# Mutating a minibinder against the thioesterase PaaI

The target is the acyl-coenzyme A thioesterase PaaI from Peptoniphilus, or possibly one domain of it. The binder is a helical miniprotein of 71 residues.

Target sequence: MNKFEELIKARNEKNTYAIFMGIDTTDMREGYAQGEIELRKEHLNPMNSVHGGCIFSLADTIAGSASVSYGYKTATITSSMNFISAAINTNKIIAKAEVVKRGKKTTVVNATVYDDREKIVAIGTFTFFNTDIPFLED

Starting binder: SEKAEVKAAKERRDEIMTLKRDGKISEAEAQAAAQPVIDKLAVLAAESKNGLMKYLFQNVARRMKRVFGIN

Here is the predicted structure of the unmutated complex.
């Protein structure tokens, strides 16, 4: 496996909150990550649309994957999200995250969340603190 | 090929999810349809000599179990 395949495996196997939610990182490259969640009834609000908390959790996790694509652990500092459209009648939601700025101490990431018909459900911006701790353990 | 097997499993999963969401099959029918796919993925993972492909087979199987409520 190459570096990014190892990072994907580690992201998907070690993040217990993401595992609990059913969030998987599916693609990574330097400054980019993509991931998704196959929806269960527990992800829905009483109106039968995807819960805003679920959408946020996917976006935060996948933005986090983009932030660690440089090989070091990060932690979320701030976030801002706008929920654009309800996610209804969809088997999954997909987040695509792109690093806007890789600074010395921080990484700024944009994330967009889609339904399975490519309709934009939400957009967000995340700022992460960069550590010097390698993400992949020895 | 092993990549084709992963793709086929994902396509069948999506098909079953759509049928269930549309009310064309019950939850029990969805579970029954998913089980052979999960079983095949487990065999493919056990037999694979490629670390990436073994991970992918295991990952798809795990996600199918989760989405269909299978232990």
């Amino acid at each position: 496996m190459n570096k990014f395949e190892e990072l994907i495996k580690a992201r998907n196997e070690k993040n217990t909150y993401a595992i609990f939610m059913g969030i998987d990182t599916t693609d990574m490259r330097e400054g980019y990550a993509q991931g998704e969640i196959e929806l269960r009834k527990e992800h829905l609000n009483p109106m039968n649309s995807v819960h805003g908390g679920c959408i946020f959790s996917l976006a935060d996790t996948i933005a986090g994957s983009a932030s660690v694509s440089y090989g070091y652990k990060t932690a979320t500092i701030t976030s801002s999200m706008n929920f654009i459209s309800a996610a209804i009648n969809t088997n999954k939601i997909i987040a695509k995250a792109e690093v806007v700025k890789r600074g010395k101490k921080t990484t700024v990431v944009n994330a967009t969340v889609y339904d399975d018909r490519e309709k934009i459900v939400a957009i967000g911006t995340f700022t992460f603190f960069n550590t010097d701790i390698p993400f992949l353990e020895d | 090929s092993e990549k084709a097997e992963v793709k086929a499993a994902k396509e069948r999963r999506d098909e079953i999810m759509t049928l269930k969401r549309d009310g064309k099959i019950s939850e029990a029918e969805a579970q029954a349809a998913a089980q052979p796919v999960i079983d095949k993925l487990a065999v493919l993972a056990a037999e694979s000599k490629n670390g990436l492909m073994k991970y992918l087979f295991q990952n798809v199987a795990r996600r199918m179990k989760r989405v269909f409520g299978i232990n």

The site spans the target's N-terminal region, from Met1 to Glu13, an acidic strand surface bearing Asp24, Glu36 and Glu38, and loops that include Gly22, Arg40, Asn89 and Asn91. Binder helix 1 faces target Glu38 and the Asn91 loop, while helix 3 runs from the target's N-terminus across the acidic surface. All structures and binding effects described here are predicted by computation, not measured in a laboratory. Each mutant is made from, and compared with, the best design so far, called the baseline.

1. Arg13→Leu: predicted binding deteriorates relative to the baseline. In binder helix 1, Arg13 rests against target Glu38 and forms a salt bridge with it, though it also lies near the like charge of target Lys92. Leucine makes no lasting contact. Binder Met17 also loses target Glu38, and binder Arg66 loses target Gly22; new contacts from binder Asp14 and Met64 apparently do not compensate. Leucine may lack the reach or shape to lie against Glu38, and it is not kept.

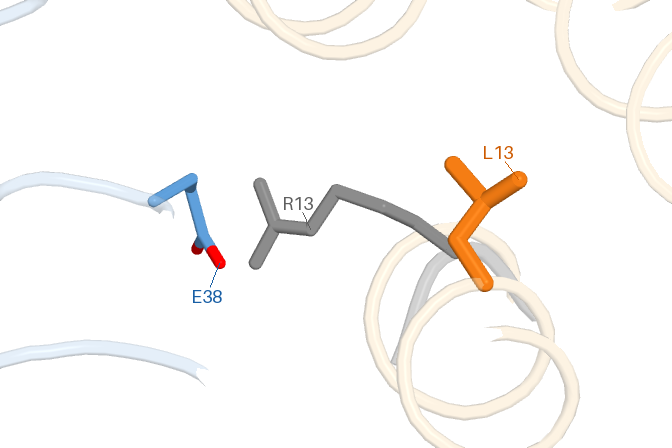
Arg13→Leu beside target Glu38, with the old side chain in gray, the new one in orange and the target in blue. In every panel, a dashed line is a polar contact in that particular model; a bond that most other predictions lack is treated as absent in the text.

2. It would seem that Arg63→Gly with Arg66→Phe leaves predicted affinity much lower. On binder helix 3, Arg63 forms salt bridges with target Asp24, Glu36 and Glu38, and Arg66 lies against target Gly22 and Arg40. The mutant cannot be placed reliably on the target, so its contacts are unknown. Removing positive charge opposite an acidic surface is a likely cause, although the mutations' separate effects are unresolved.

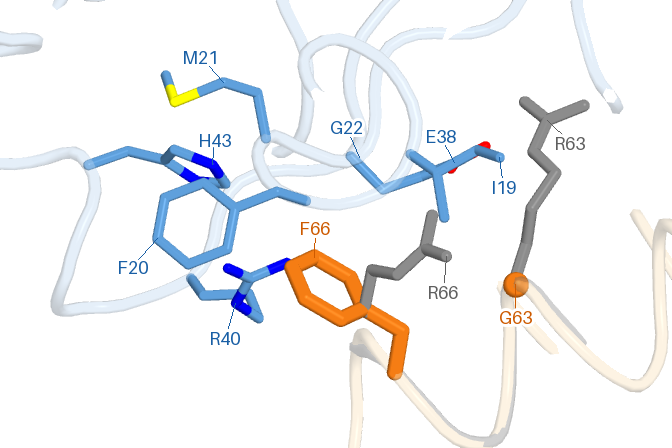
Arg63→Gly and Arg66→Phe laid onto the earlier pose, near target Gly22, Glu38 and Arg40.

3. For Arg21→Leu with Tyr55→Val, the predicted outcome is a large loss of affinity. Binder Arg21, in helix 1, hydrogen-bonds to target Asn91 and the Asn89 backbone, and pairs with target Asp116. Binder Tyr55, in helix 3, lies against target Lys9 and Glu13 and hydrogen-bonds to target Asn12. No dependable binding mode emerges. Neither aliphatic replacement can supply these polar interactions, and either could be responsible.

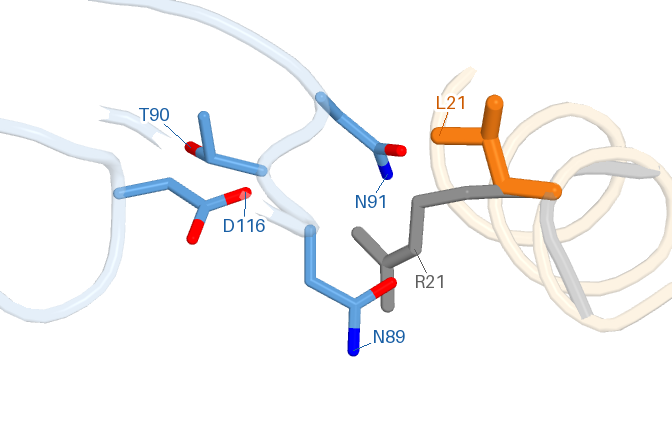
Arg21→Leu laid onto the earlier pose, with target Asn89, Thr90, Asn91 and Asp116.

4. The Asp14→Asn, Thr18→Ile mutant is dropped, as it is predicted to bind far worse. In binder helix 1, Asp14 only grazes target Asn91, whereas Thr18 hydrogen-bonds to it. The mutant's position on the target is uncertain. Isoleucine lacks threonine's hydroxyl, which suggests that the lost hydrogen bond matters, but the change at position 14 may also contribute.

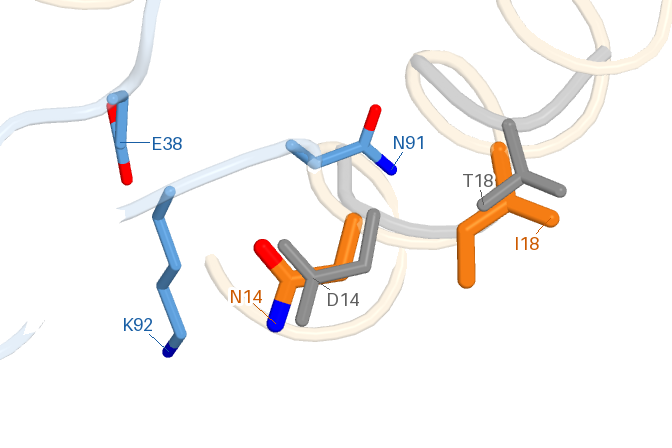
Asp14→Asn and Thr18→Ile with target Glu38, Asn91 and Lys92.

5. Arg63→Asn reads as a large loss for predicted binding. The long, positive binder arginine reaches target Asp24, Glu36 and Glu38, while the short, neutral asparagine yields no trustworthy complex. This single mutation isolates position 63 and suggests that polarity alone cannot satisfy a cluster of carboxylates.

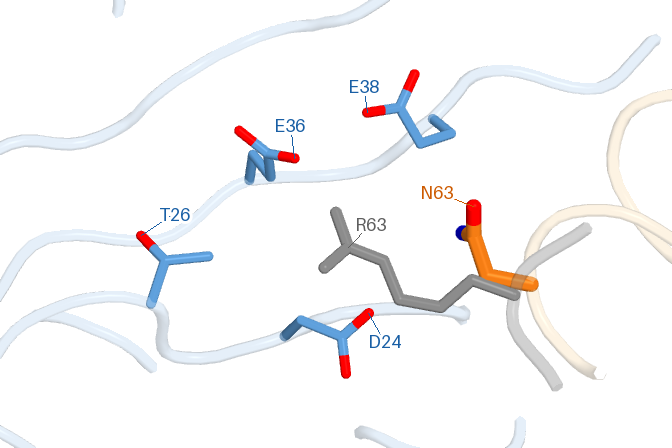
Arg63→Asn with target Asp24, Thr26, Glu36 and Glu38.

6. Tyr55→Leu: computed binding deteriorates sharply against the baseline. The binder tyrosine offers a broad ring to target Lys9 and Glu13 and a hydrogen bond to target Asn12. With leucine, the binder finds no well-defined placement. Hydrophobicity alone seems insufficient here, though the ring and the hydroxyl are lost together and cannot be weighed separately.

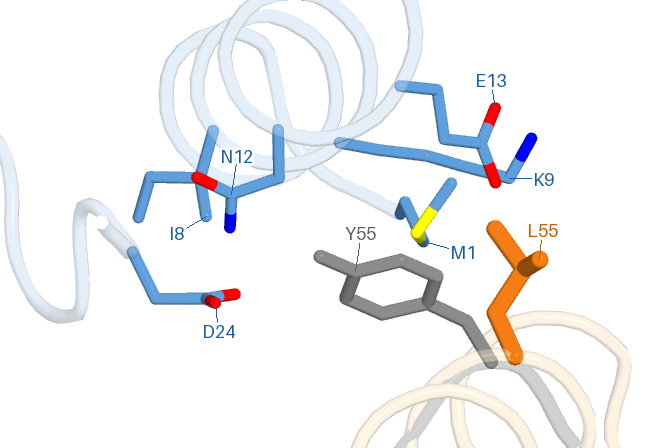
Tyr55→Leu laid onto the earlier pose, near target Lys9, Asn12 and Glu13.

7. Tyr55→Leu combined with Arg63→Phe appears to leave modelled affinity lower. The binder now sits differently. Its residue 55 leaves target Lys9, Asn12 and Glu13 for target Ile19 and Phe20, and its residue 63 trades salt bridges for packing against target Glu38, Leu39 and Asn91. The hydrophobic side chains thus find partners, but the new arrangement presumably does not repay what is lost. The baseline stands.

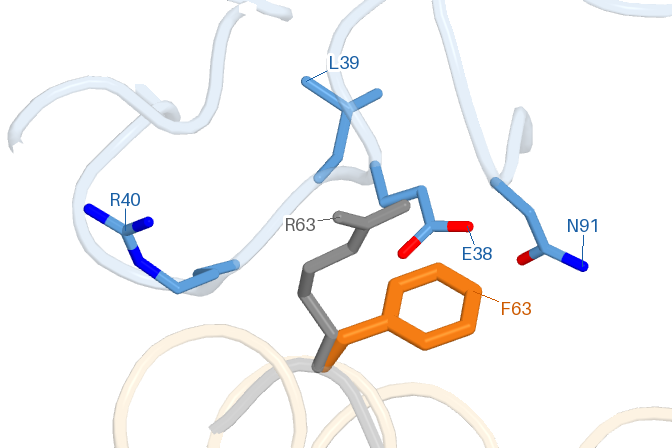
Arg63→Phe with the old binder laid onto the new pose, beside target Glu38, Leu39, Arg40 and Asn91.

8. For Asn59→Tyr, the prediction is a severe loss of affinity. Binder Asn59, in helix 3, hydrogen-bonds to target Asp24, which binder Arg63 also engages. The mutant complex is too uncertain to interpret in detail. Tyrosine can donate a hydrogen bond too, but it is probably too long and bulky to do so in the space the small amide occupies.

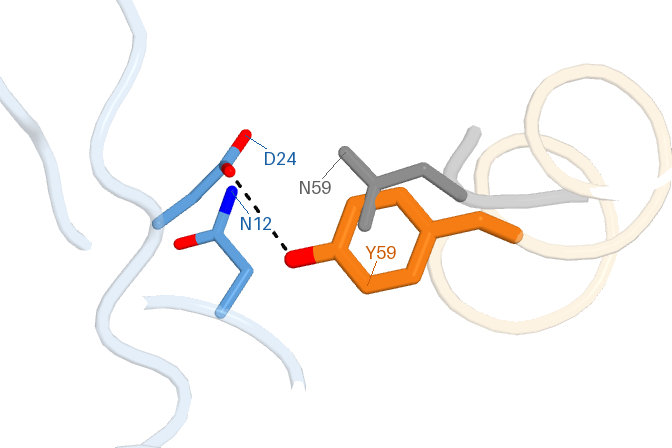
Asn59→Tyr with target Asn12 and Asp24.

9. The Arg21→Phe mutant is set aside, since it is expected to bind much worse. Binder Arg21 makes polar contacts with target Asn89, Asn91 and Asp116, and with phenylalanine no reliable arrangement is found. An aromatic ring retains bulk but offers no hydrogen-bond donor, which this polar loop appears to need.

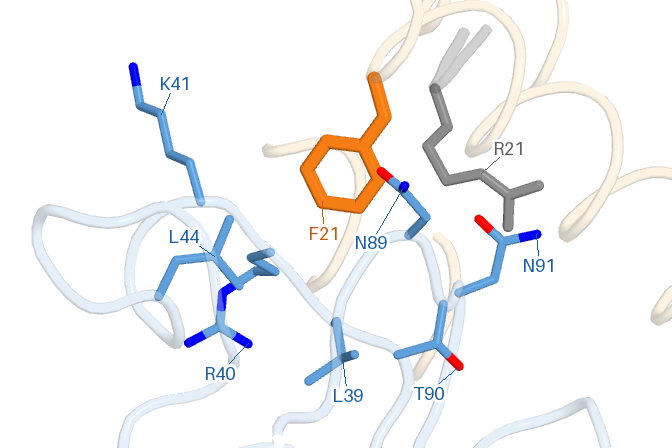
Arg21→Phe with nearby target residues, including Asn89, Thr90 and Asn91.

10. Lys20→Ser with Gln58→Glu amounts to a gain for predicted binding. Neither binder position, 20 in helix 1 or 58 in helix 3, has a persistent target contact before or after, so the contacts do not explain the result. An indirect effect on the binder's charge or helices is possible, and neither mutation can be credited alone. Both enter the baseline.

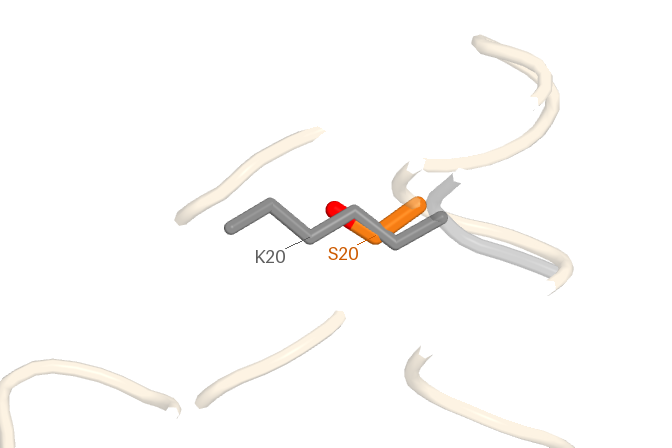
Lys20→Ser, with no target residue close enough to be drawn.

11. Leu52→Trp: predicted binding improves over the baseline. Binder Leu52, early in helix 3, sits against target Met1 and Glu5. Tryptophan keeps these contacts and also reaches target Ile8. Its larger ring system probably buries more nonpolar surface along the target's N-terminal helix. Trp52 is carried forward.

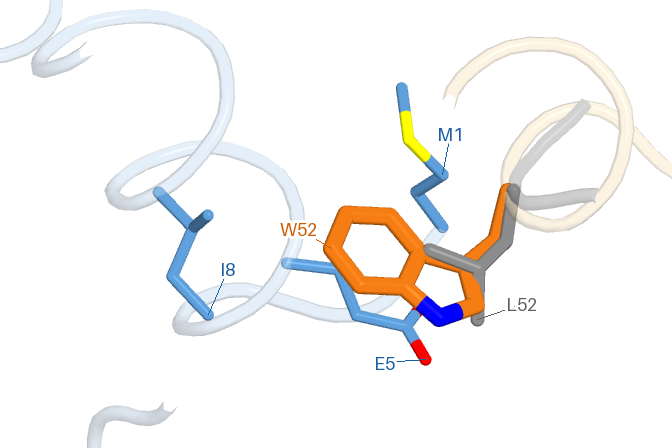
Leu52→Trp with target Met1, Glu5 and Ile8.

12. It would seem that Arg13→Met leaves computed affinity higher. Methionine gives up the salt bridge to target Glu38 but still lies against that residue, and it removes a positive charge near target Lys92. Binder Asp14 gains a hydrogen bond to target Asn91, while also approaching the like charge of target Asp116. Comparison with leucine in mutant 1 suggests that packing by a long, flexible chain matters more here than the salt bridge. Met13 joins the baseline.

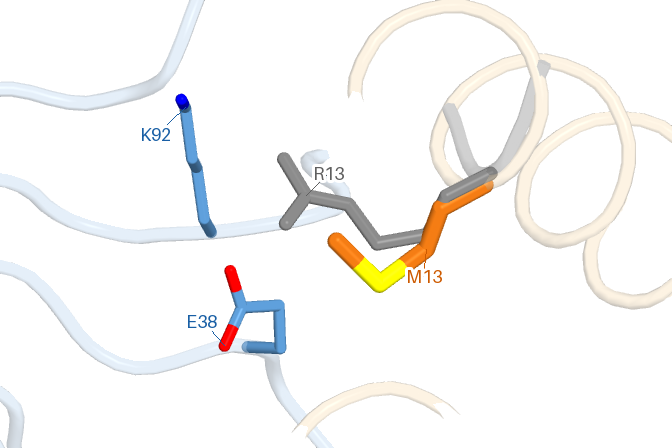
Arg13→Met with target Glu38 and Lys92.

13. For Arg63→Leu with Arg66→Lys, the predicted outcome is a large loss of affinity. In the present baseline, binder Arg66 hydrogen-bonds to the backbone of target Gly22 and forms salt bridges with target Asp24 and Glu38, sharing the acidic surface with binder Arg63. The mutant has no convincing bound orientation. Leucine removes one charge and lysine reshapes the other, and either change could disrupt this network.

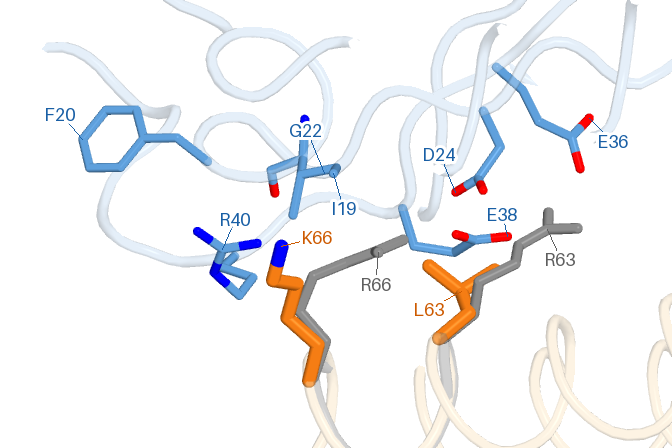
Arg63→Leu and Arg66→Lys laid onto the earlier pose, near target Gly22, Asp24, Glu36 and Glu38.

14. The Met13→Ile, Val67→Leu mutant is dropped, being predicted to bind worse. Both original binder residues press against target Glu38. Ile13 scarcely reaches it, while Leu67, in helix 3, keeps the contact and extends to target Arg40. Binder Arg66 meanwhile loses its packing with Arg40 and its salt bridge to target Asp24. Poorer reach at position 13, crowding at 67, or both may account for the decline.

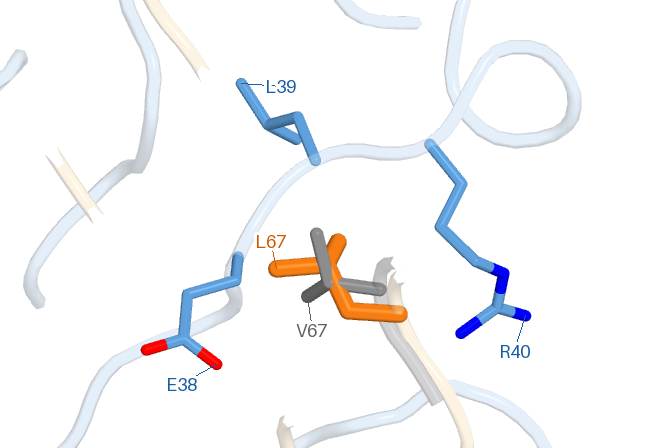
Val67→Leu with target Glu38, Leu39 and Arg40.

15. Arg21→Met with Arg66→Lys reads as a heavy loss for modelled binding. Binder Arg21 now lies along target Asn89 and Thr90 and hydrogen-bonds to target Asn91, while binder Arg66 engages target Gly22, Asp24 and Glu38. The mutant cannot be positioned with confidence. Each helix loses a guanidinium group, and this mutant cannot apportion the cost between them.

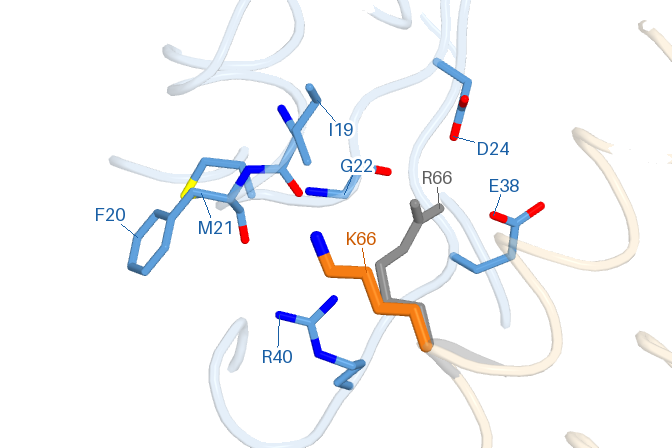
Arg66→Lys from the double mutant, laid onto the earlier pose near target Gly22, Asp24, Glu38 and Arg40.

16. Arg66→Lys alone: predicted binding falls far below the baseline. Although the charge is conserved, no reliable complex results. Arginine's flat guanidinium donates hydrogen bonds in several directions, and lysine's compact amine probably cannot span the target's Gly22 backbone, Asp24 and Glu38 in the same way. This mutation is enough to produce a large loss, so mutants 13 and 15 say little about their other substitutions.

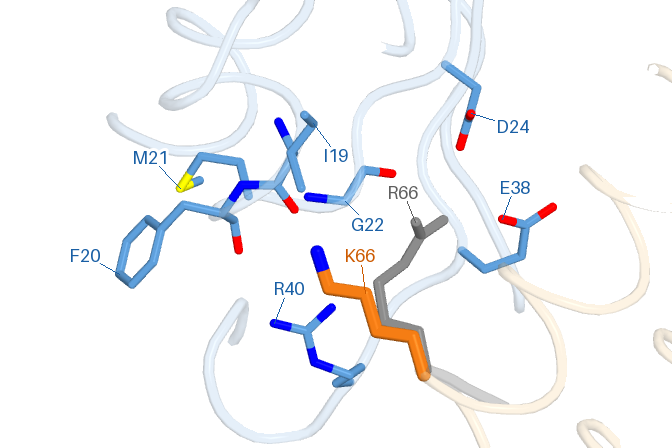
Arg66→Lys laid onto the earlier pose, near target Gly22, Asp24, Glu38 and Arg40.

17. Gly51→Ile appears to leave predicted affinity much lower. Binder Gly51, in helix 3, only brushes target Met1, and the mutant's placement is uncertain, so the contacts offer little explanation. A bulky, β-branched residue may crowd its neighbors or disfavor a backbone conformation that glycine permits.

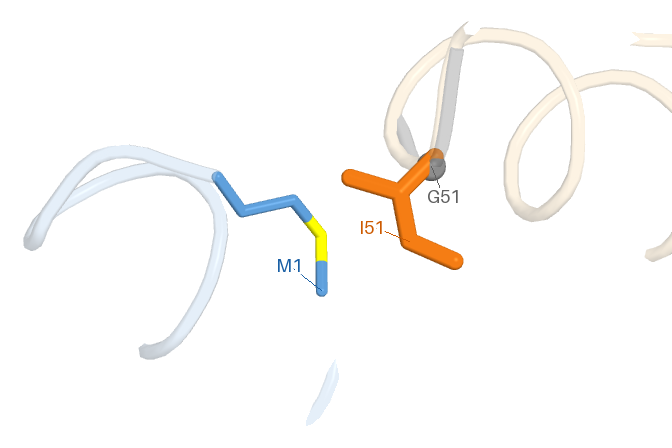
Gly51→Ile laid onto the earlier pose, beside target Met1.

18. For Arg63→Lys, the computed outcome is a loss of affinity. The binder lysine keeps salt bridges to target Asp24 and Glu36 but merely packs against target Glu38, and binder Arg66 loses its bridge to Asp24. The decline is milder than that for asparagine on the earlier baseline. Positive charge therefore seems to do part of the work, with arginine's reach and shape completing the network.

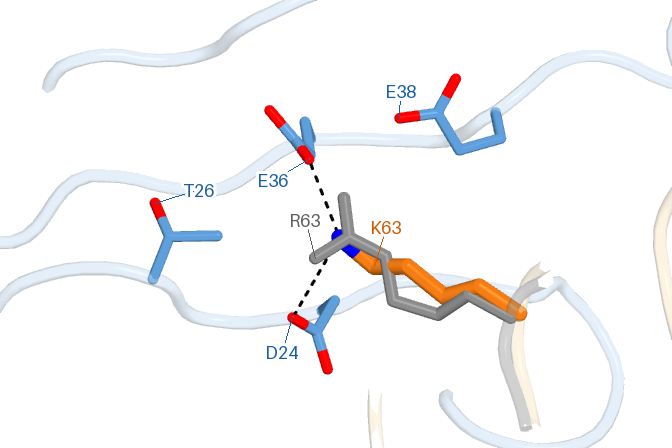
Arg63→Lys with target Asp24, Thr26, Glu36 and Glu38.

19. Met13→Glu amounts to a large loss for predicted binding. Where the binder methionine rests against target Glu38, glutamate brings a like charge and no packing. Binder Arg21 also loses its packing with target Thr90, as does binder Arg66 with target Gly22. Repulsion between the carboxylates plausibly loosens the surrounding interface. Met13 stays.

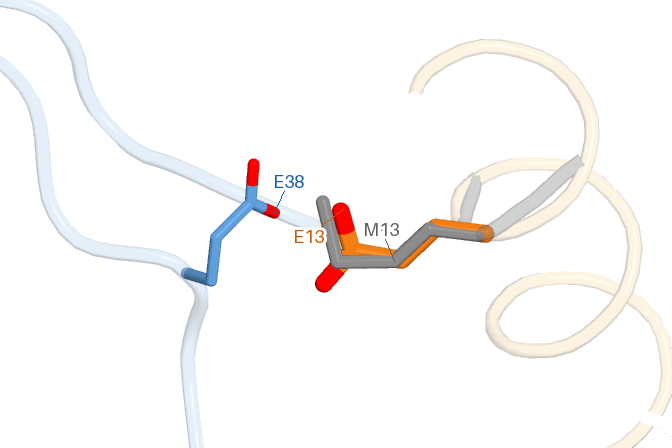
Met13→Glu beside target Glu38.

The best design is mutant 12, which carries Arg13→Met, Lys20→Ser, Leu52→Trp and Gln58→Glu. It is predicted to bind far better than the starting design, and its interface is modelled with confidence.

Final binder: SEKAEVKAAKERMDEIMTLSRDGKISEAEAQAAAQPVIDKLAVLAAESKNGWMKYLFENVARRMKRVFGIN

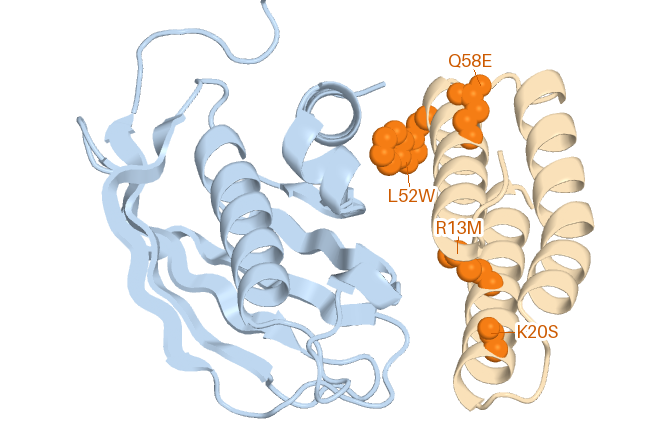
The final complex, with the target in pale blue, the binder in pale orange and the side chains that differ from the start as orange spheres.

Against this target, the predictions favor arginines at binder positions 63 and 66, facing the acidic surface of target Asp24, Glu36 and Glu38. Even lysine falls short at either position. Nearby, they favor a small hydrogen-bonding residue, Asn59, over a bulky aromatic one. At binder position 13 they prefer the flexible, neutral methionine, which packs against target Glu38 alongside binder Met17 and Val67. Leucine there loses the contact, and a negative charge is especially to be avoided.

The two ends of the site call for different chemistry. Along the target's N-terminal helix, the predictions favor large aromatic side chains, binder Trp52 and Tyr55, over leucine, with glycine retained at position 51. At the target's Asn91 loop, they favor keeping the hydrogen bonds of binder Asp14, Thr18 and Arg21 and avoiding hydrophobic replacements, although only Arg21 is tested alone.